User: The target is holo-[acyl-carrier-protein] synthase from the Parcubacteria group.

Target sequence: MNFDINKLFVGIDLVEVDRFKDIEKQKKFIDNIFSKREINDCRGKNSFEESLAGRFAGKEAVKKTVEESIKFNEIEIINNKNGVPRVNFLNKKMSEKYKSIISISHLKSIAQAICITYKKT

Starting minibinder: MRRGRVSKEVKGAEFTVEVEMDDDDGTVTIYVSLNGEPVSRMTLPLPEDDPTALDRILDLIRRALRNL

Co-folded model of the target and the binder:
Amino acid sequence: MNFDINKLFVGIDLVEVDRFKDIEKQKKFIDNIFSKREINDCRGKNSFEESLAGRFAGKEAVKKTVEESIKFNEIEIINNKNGVPRVNFLNKKMSEKYKSIISISHLKSIAQAICITYKKT
Amino acid sequence: MRRGRVSKEVKGAEFTVEVEMDDDDGTVTIYVSLNGEPVSRMTLPLPEDDPTALDRILDLIRRALRNL
Repeated sequence: MNFDINKLFVGIDLVEVDRFKDIEKQKKFIDNIFSKREINDCRGKNSFEESLAGRFAGKEAVKKTVEESIKFNEIEIINNKNGVPRVNFLNKKMSEKYKSIISISHLKSIAQAICITYKKT
Repeated sequence: MRRGRVSKEVKGAEFTVEVEMDDDDGTVTIYVSLNGEPVSRMTLPLPEDDPTALDRILDLIRRALRNL
């Protein structure tokens, strides 16, 4: 299997967790960024705002790795049962064109994400 | 095994990204640390027979960090 490294892209983003402190009062903003699945996945965590900040940083990182201008709600990030975030492109053309892997973490007041995207042929 | 790292201070924190390439397995492991604290890692497959692959991945990471 040969990966063409010219089709590999890296995106990084950082988000201050405090941006998401009163975000629950901005329901339209949340619903434009996150799917209901993502919100439910974050709601069961110890820190809802840290979890949302991580997903937001993750979506920003993903957007930096693709050629198209895509919307936040066209990207869905859900943890598997081992807590590993997985990237789903909800737009079929995007999901056929790209494969993204992502790492998300938080430390203190910062959420960070790094995304690696491979452009398929 | 080939290794490299890139660091940058962002918003008062030092981000370090380390890349390890296992030539025998054809895998790349990427480690992220914040202020010296390991916070995550990820693994992806890469071809084993490209001697420039590590430098090219490090350059992608440097570029991504500069765009923050």

Reply: All structures and binding changes discussed here are a computer model's predictions, not measurements.

User: Does R56L make the binder attach better than the starting design, our reference?

Reply: No, it is predicted to attach far less well. R56, in the binder's helix, rests against target I5 and hydrogen-bonds to target N6. Leucine keeps the I5 contact but gives up both the hydrogen bond and the positive charge.

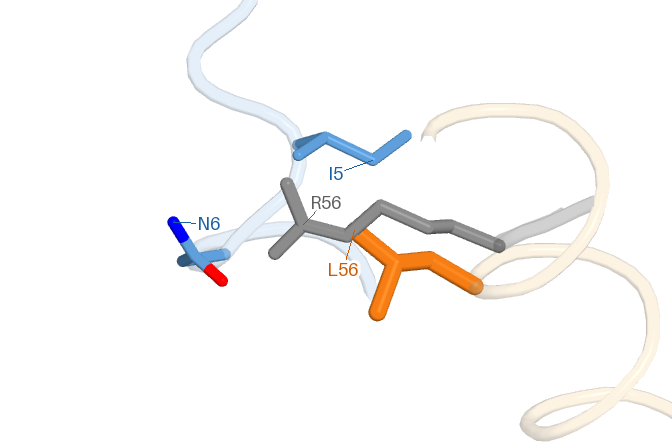
R56L beside target I5 and N6, with the old side chain gray, the new one orange and target residues blue. Only one of the repeated predictions is pictured each time, with dashes for its possible hydrogen bonds; the text follows the consensus of the predictions, so the two can differ.

User: Is the S40Q design a worse binder than the reference?

Reply: Yes, it is predicted to be far worse. S40, on the binder's fourth strand, hydrogen-bonds to target S103. Glutamine instead bonds to the backbone of target S103 and Q112, and neighbouring binder V39 changes its contacts. The longer side chain may fit poorly against the target's sheet despite those bonds.

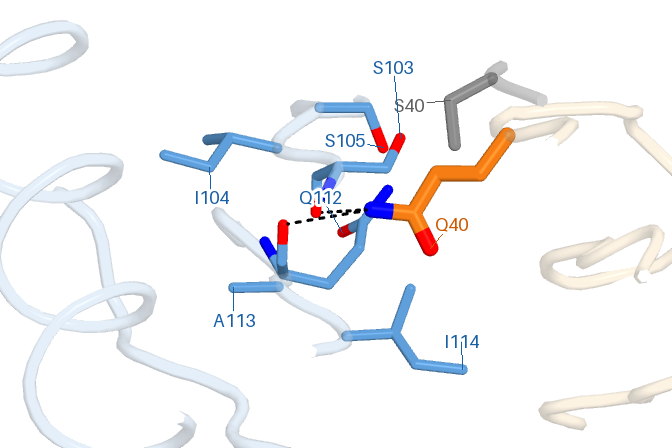
S40Q with the target strands around S103, S105 and Q112.

User: If we introduce V32L, should we expect an improvement?

Reply: No, expect a decline. V32, on the binder's third strand, only grazes target Q112 and I114. Leucine grazes just I114, and binder V39 loses its contact with target S105. The extra bulk may unsettle the neighbouring strand.

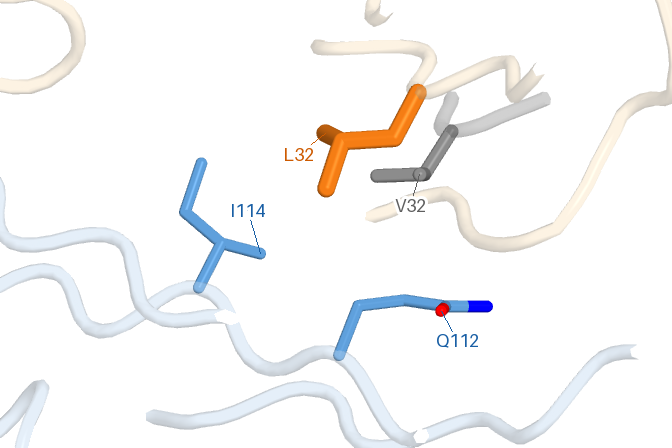
V32L near target Q112 and I114.

User: Does the binder attach better after T43I?

Reply: No, predicted binding is about as before. Threonine and isoleucine both only brush target I101 from the fourth strand, so the added hydrophobicity probably has little to act on. Binder I30 loses its contact with target I116 at no evident cost.

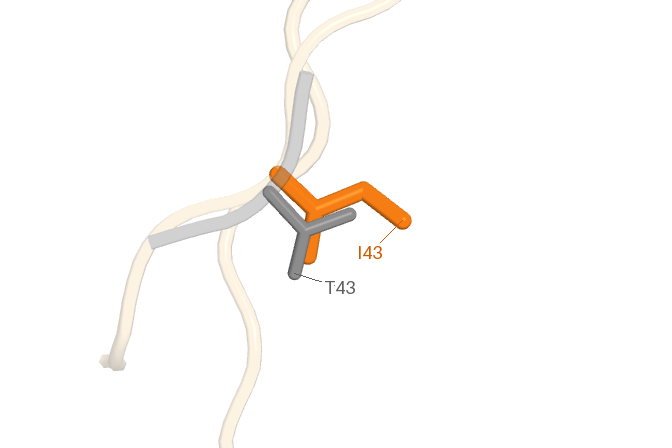
T43I, with no target residue close enough to be drawn.

User: Is E37A worse than the reference?

Reply: Yes, it is worse in the model. Both side chains make only glancing contact with target L107 from the fourth strand. The contact between binder I30 and target I116 disappears, but that also happens with T43I, so the contacts don't explain this decline.

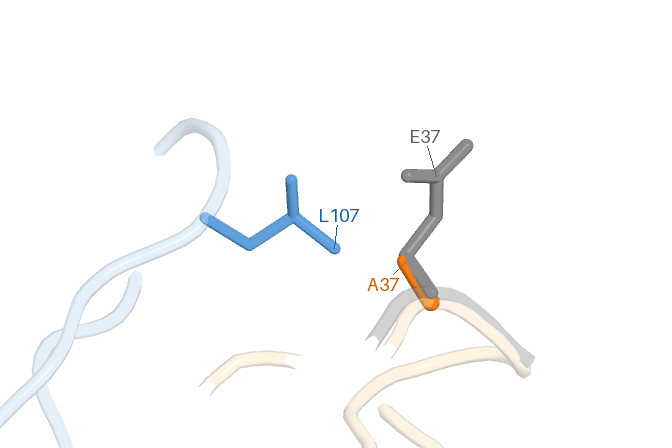
E37A near target L107.

User: Should we expect F15S to help?

Reply: No, expect weaker binding. The ring of F15, on the binder's second strand, lies against target L14 and Q112. Serine hydrogen-bonds to Q112 but no longer covers L14, and that bond apparently cannot replace the hydrophobic packing.

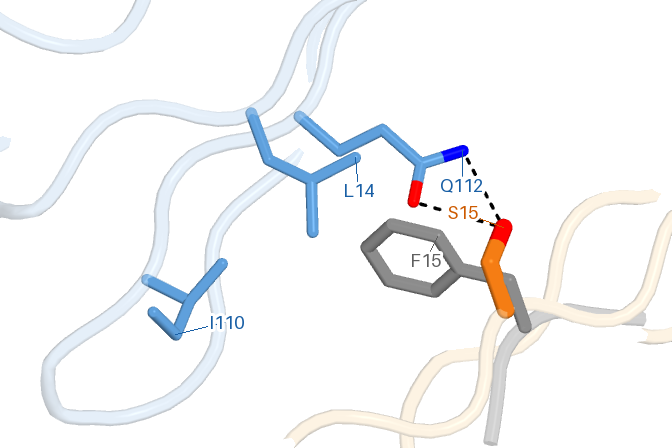
F15S with target L14, I110 and Q112.

User: Does R56K improve attachment?

Reply: No, it is predicted to attach about as before. Like leucine, lysine keeps the contact with target I5 and loses the bond to target N6, yet it avoids the large decline. This suggests that a long, positively charged side chain matters more here than that hydrogen bond.

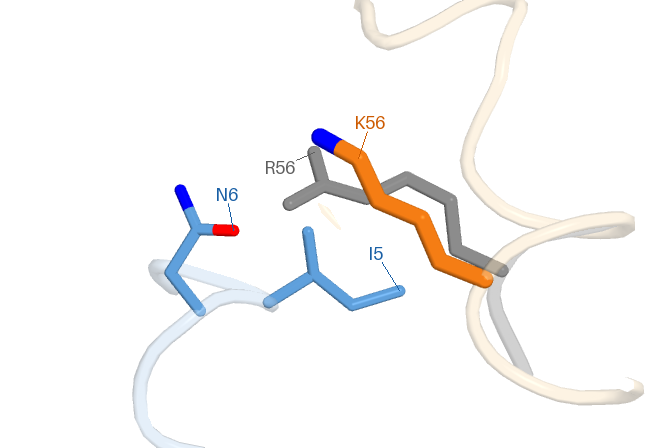
R56K beside target I5 and N6.

User: Does S40E bind worse than the reference?

Reply: Yes, far worse by prediction. Glutamate presses against target S103 without serine's hydrogen bond, and binder P45 loses contact with target F3. Burying a charge may hurt, but neutral glutamine also fares badly, so size is the likelier shared cause.

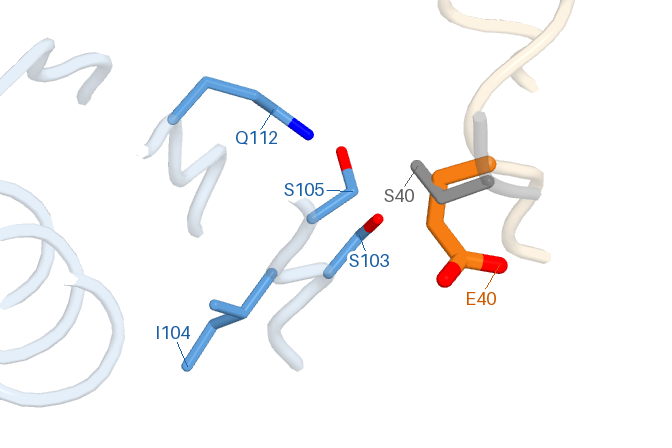
S40E with target S103, I104, S105 and Q112.

User: Would L46F be expected to improve the binder?

Reply: No, expect no meaningful change. L46, in the loop before the binder's helix, skims target F3, whereas phenylalanine packs against target F3 and I5. Binder V17 also reaches target I114, but binder P45 and I57 lose their contacts with F3 and I5, respectively. The gains and losses may cancel.

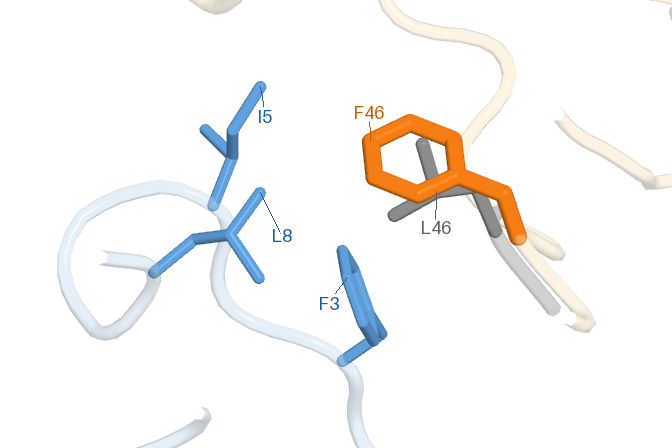
L46F with target F3, I5 and L8.

User: Does the binder attach better with M42L?

Reply: Yes, it is predicted to attach better, and this design becomes the reference. From the fourth strand, both side chains touch target I101, I102, S103, I114 and I116. Around them, binder V39 now packs against target Q112, binder S40 hydrogen-bonds to it, and binder N67 gains a backbone hydrogen bond with target K64. The shorter, branched leucine may let the binder settle more snugly on this largely hydrophobic patch.

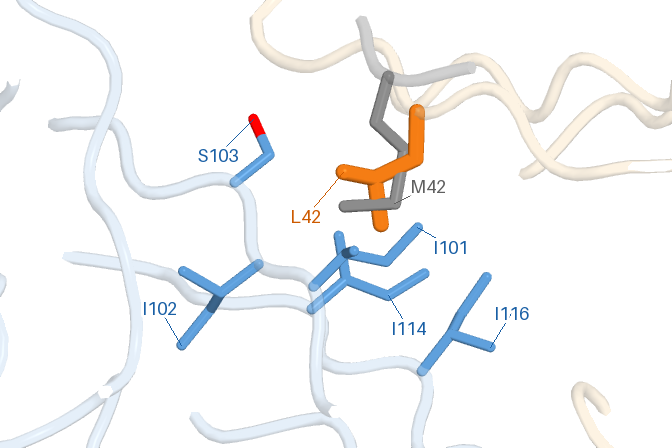
M42L among target I101, I102, S103, I114 and I116.

User: Is adding A13R worse than the reference?

Reply: No, it is predicted to be better, so the reference now carries M42L+A13R. A13, on the binder's second strand, has no consistent contact with the target. Arginine forms a salt bridge with target E16 and lies against target I110. Its charged tip and long aliphatic stem probably both suit this spot.

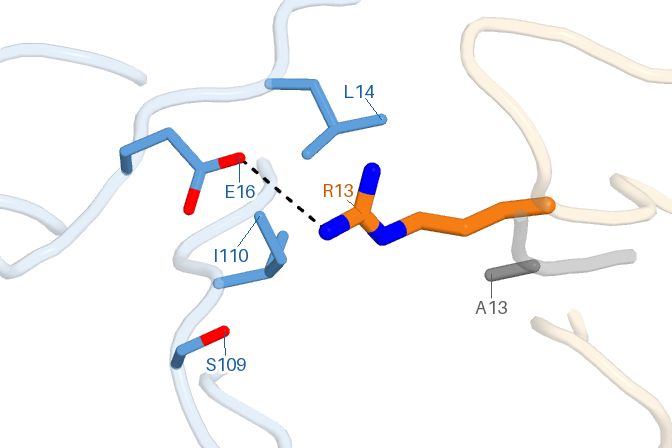
A13R with target L14, E16, S109 and I110.

User: If we add L46M, should the binder improve?

Reply: No, expect essentially no change. Methionine, like leucine, only skims target F3. Together with L46F, this suggests that the loop accepts several hydrophobic side chains here.

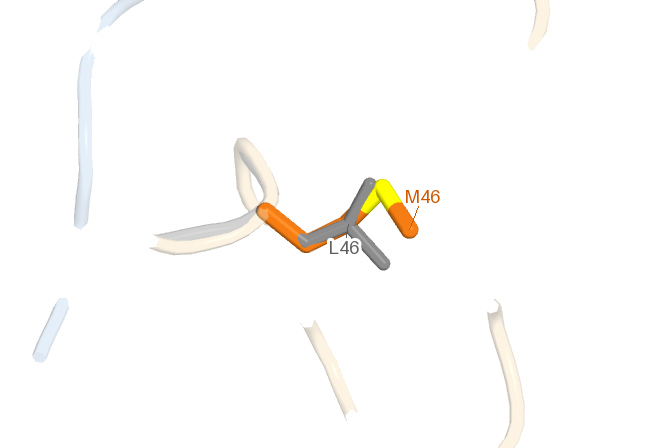
L46M, with no target residue close enough to be drawn.

User: Does L68Y make the binder attach better?

Reply: No, predicted attachment is far weaker. L68, the binder's last residue, sits against target I12 and D13. Tyrosine hydrogen-bonds to D13 and the backbone of target L14 but leaves I12, and binder N67 loses its bond with target K64. The new polar contacts apparently cannot make up for those losses.

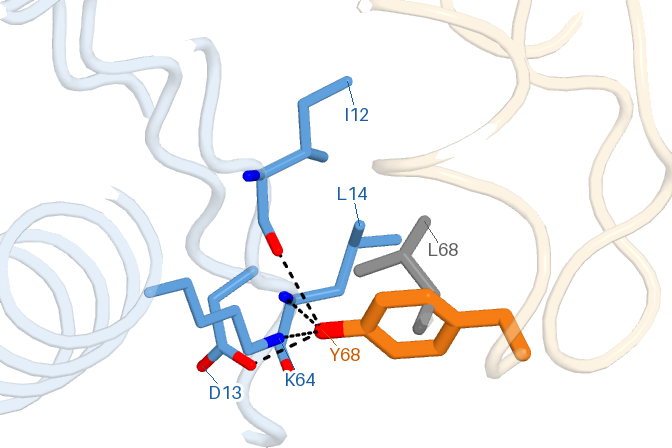
L68Y with target I12, D13, L14 and K64.

User: Is I57Q worse than the reference?

Reply: Yes, it is computed to be far worse. I57, in the binder's helix, packs against target I5. With glutamine, the model cannot place the binder reliably, so the new contacts are unknown. A polar group might disrupt the hydrophobic contact or the binder's own packing.

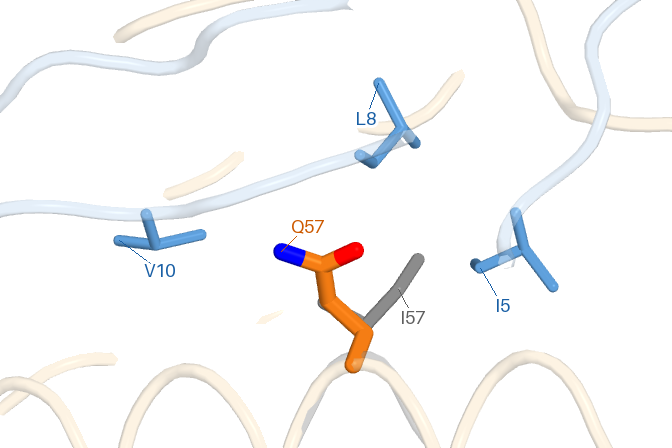
I57Q near target I5, L8 and V10.

User: Should we expect a gain from L42V?

Reply: No, expect about the same binding, and leucine stays. Valine retains target S103 and I116 but no longer reaches target I101, I102 or I114. Full coverage of the patch therefore seems unnecessary. Since methionine is less favorable than leucine, a compact, branched shape may matter more than reach.

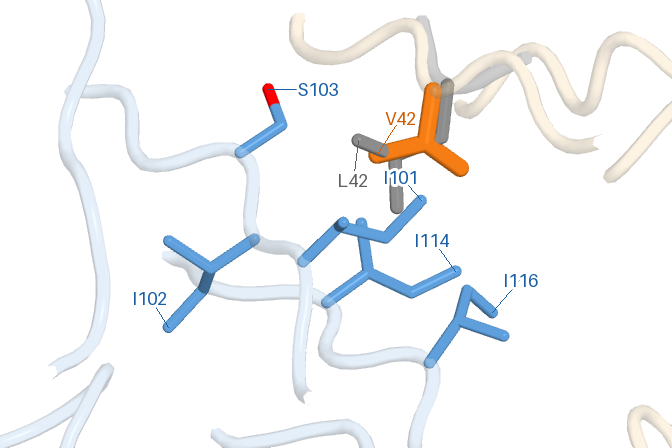
L42V among target I101, I102, S103, I114 and I116.

User: Is attachment better after L60F?

Reply: No, the model predicts it to be far weaker. Both side chains contact target L8 and V10 from the helix, while binder L34 shifts from target Q112 to L107. The contacts alone don't explain so large a drop, though the rigid ring may be too bulky.

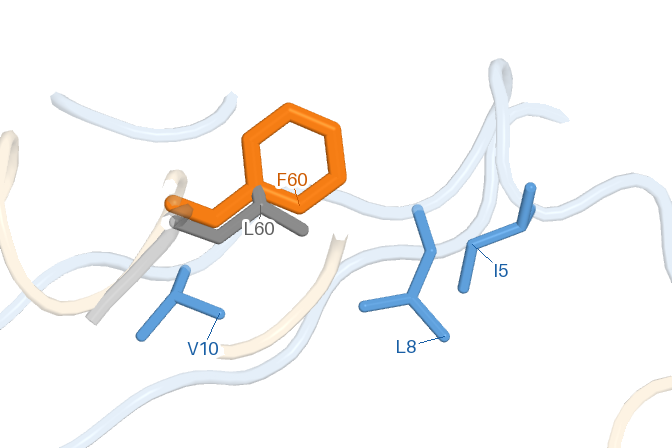
L60F with target I5, L8 and V10.

User: Is A64M a worse binder than the reference?

Reply: Yes, it is predicted to be much worse. Binder A64 nestles against target V10 and I12. Methionine touches target G11, I12 and K64 instead, while binder L42 and L44 lose target I116 and binder N67 loses its bond with target K64. The long side chain probably wedges the helix away and shifts the binder.

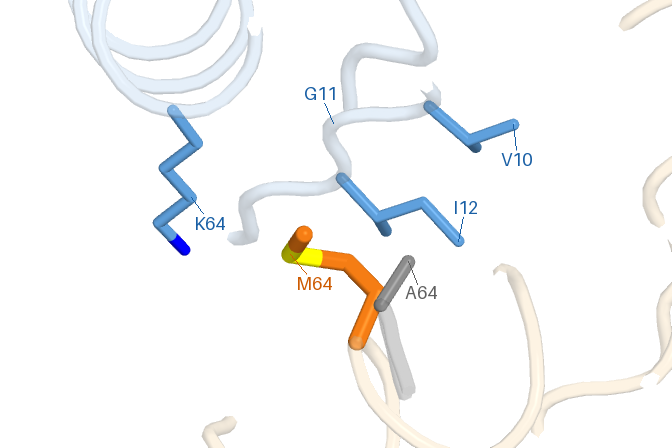
Binder mutation A64M with target V10, G11, I12 and K64.

User: If we introduce P45W, should we expect an improvement?

Reply: No, expect no meaningful change. At the end of the fourth strand, tryptophan only brushes target F3, as proline does. Binder L46 gains contact with F3, while binder L44 loses it and binder P47 loses target I5. The large ring seems to find little to grip.

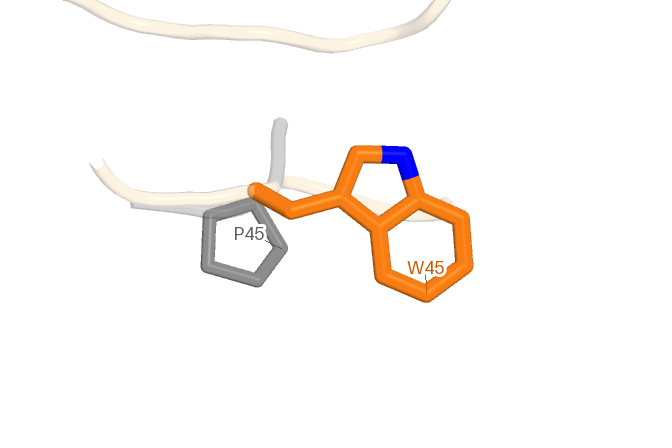
P45W, with no target residue close enough to be drawn.

User: Which design is best overall?

Reply: M42L+A13R, which is predicted to bind better than the starting design and has a confidently modelled interface.

Final sequence: MRRGRVSKEVKGREFTVEVEMDDDDGTVTIYVSLNGEPVSRLTLPLPEDDPTALDRILDLIRRALRNL

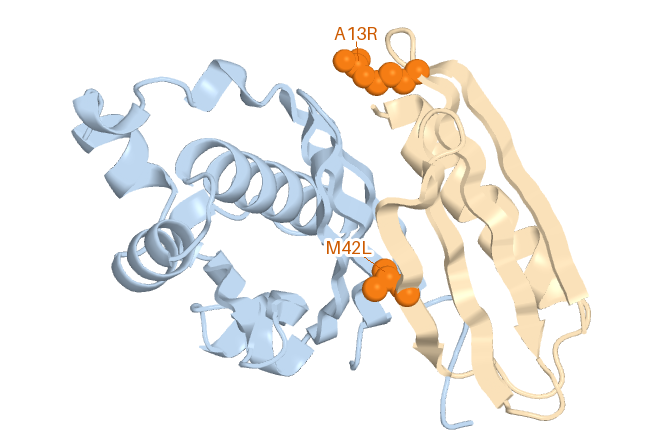
The final complex, with the target pale blue, the binder pale orange and the side chains changed by M42L+A13R as orange spheres.

User: What does this target want from a binder?

Reply: The predictions favor closely fitting hydrophobic side chains with a few well-placed polar ones. On the binder's strands, they favor leucine or valine at 42 over the target's isoleucine-rich patch, a small serine at 40 facing target S103 and Q112, phenylalanine at 15 covering target L14, and arginine at 13 pairing with target E16. Binder V32 and E37 are best kept, though their roles are less clear.

Along the helix and at its end, binder I57, L60, A64 and L68 carry the hydrophobic contacts with target I5, L8, V10 and I12, and binder position 56 favors arginine or lysine. Binder positions 43, 45 and 46 tolerate the mutations tried without benefiting.

The predictions argue against extra bulk at binder positions 32, 40, 60 and 64, against leucine at 56, and against trading hydrophobic packing for polar groups at 15, 57 and 68, even where new hydrogen bonds form.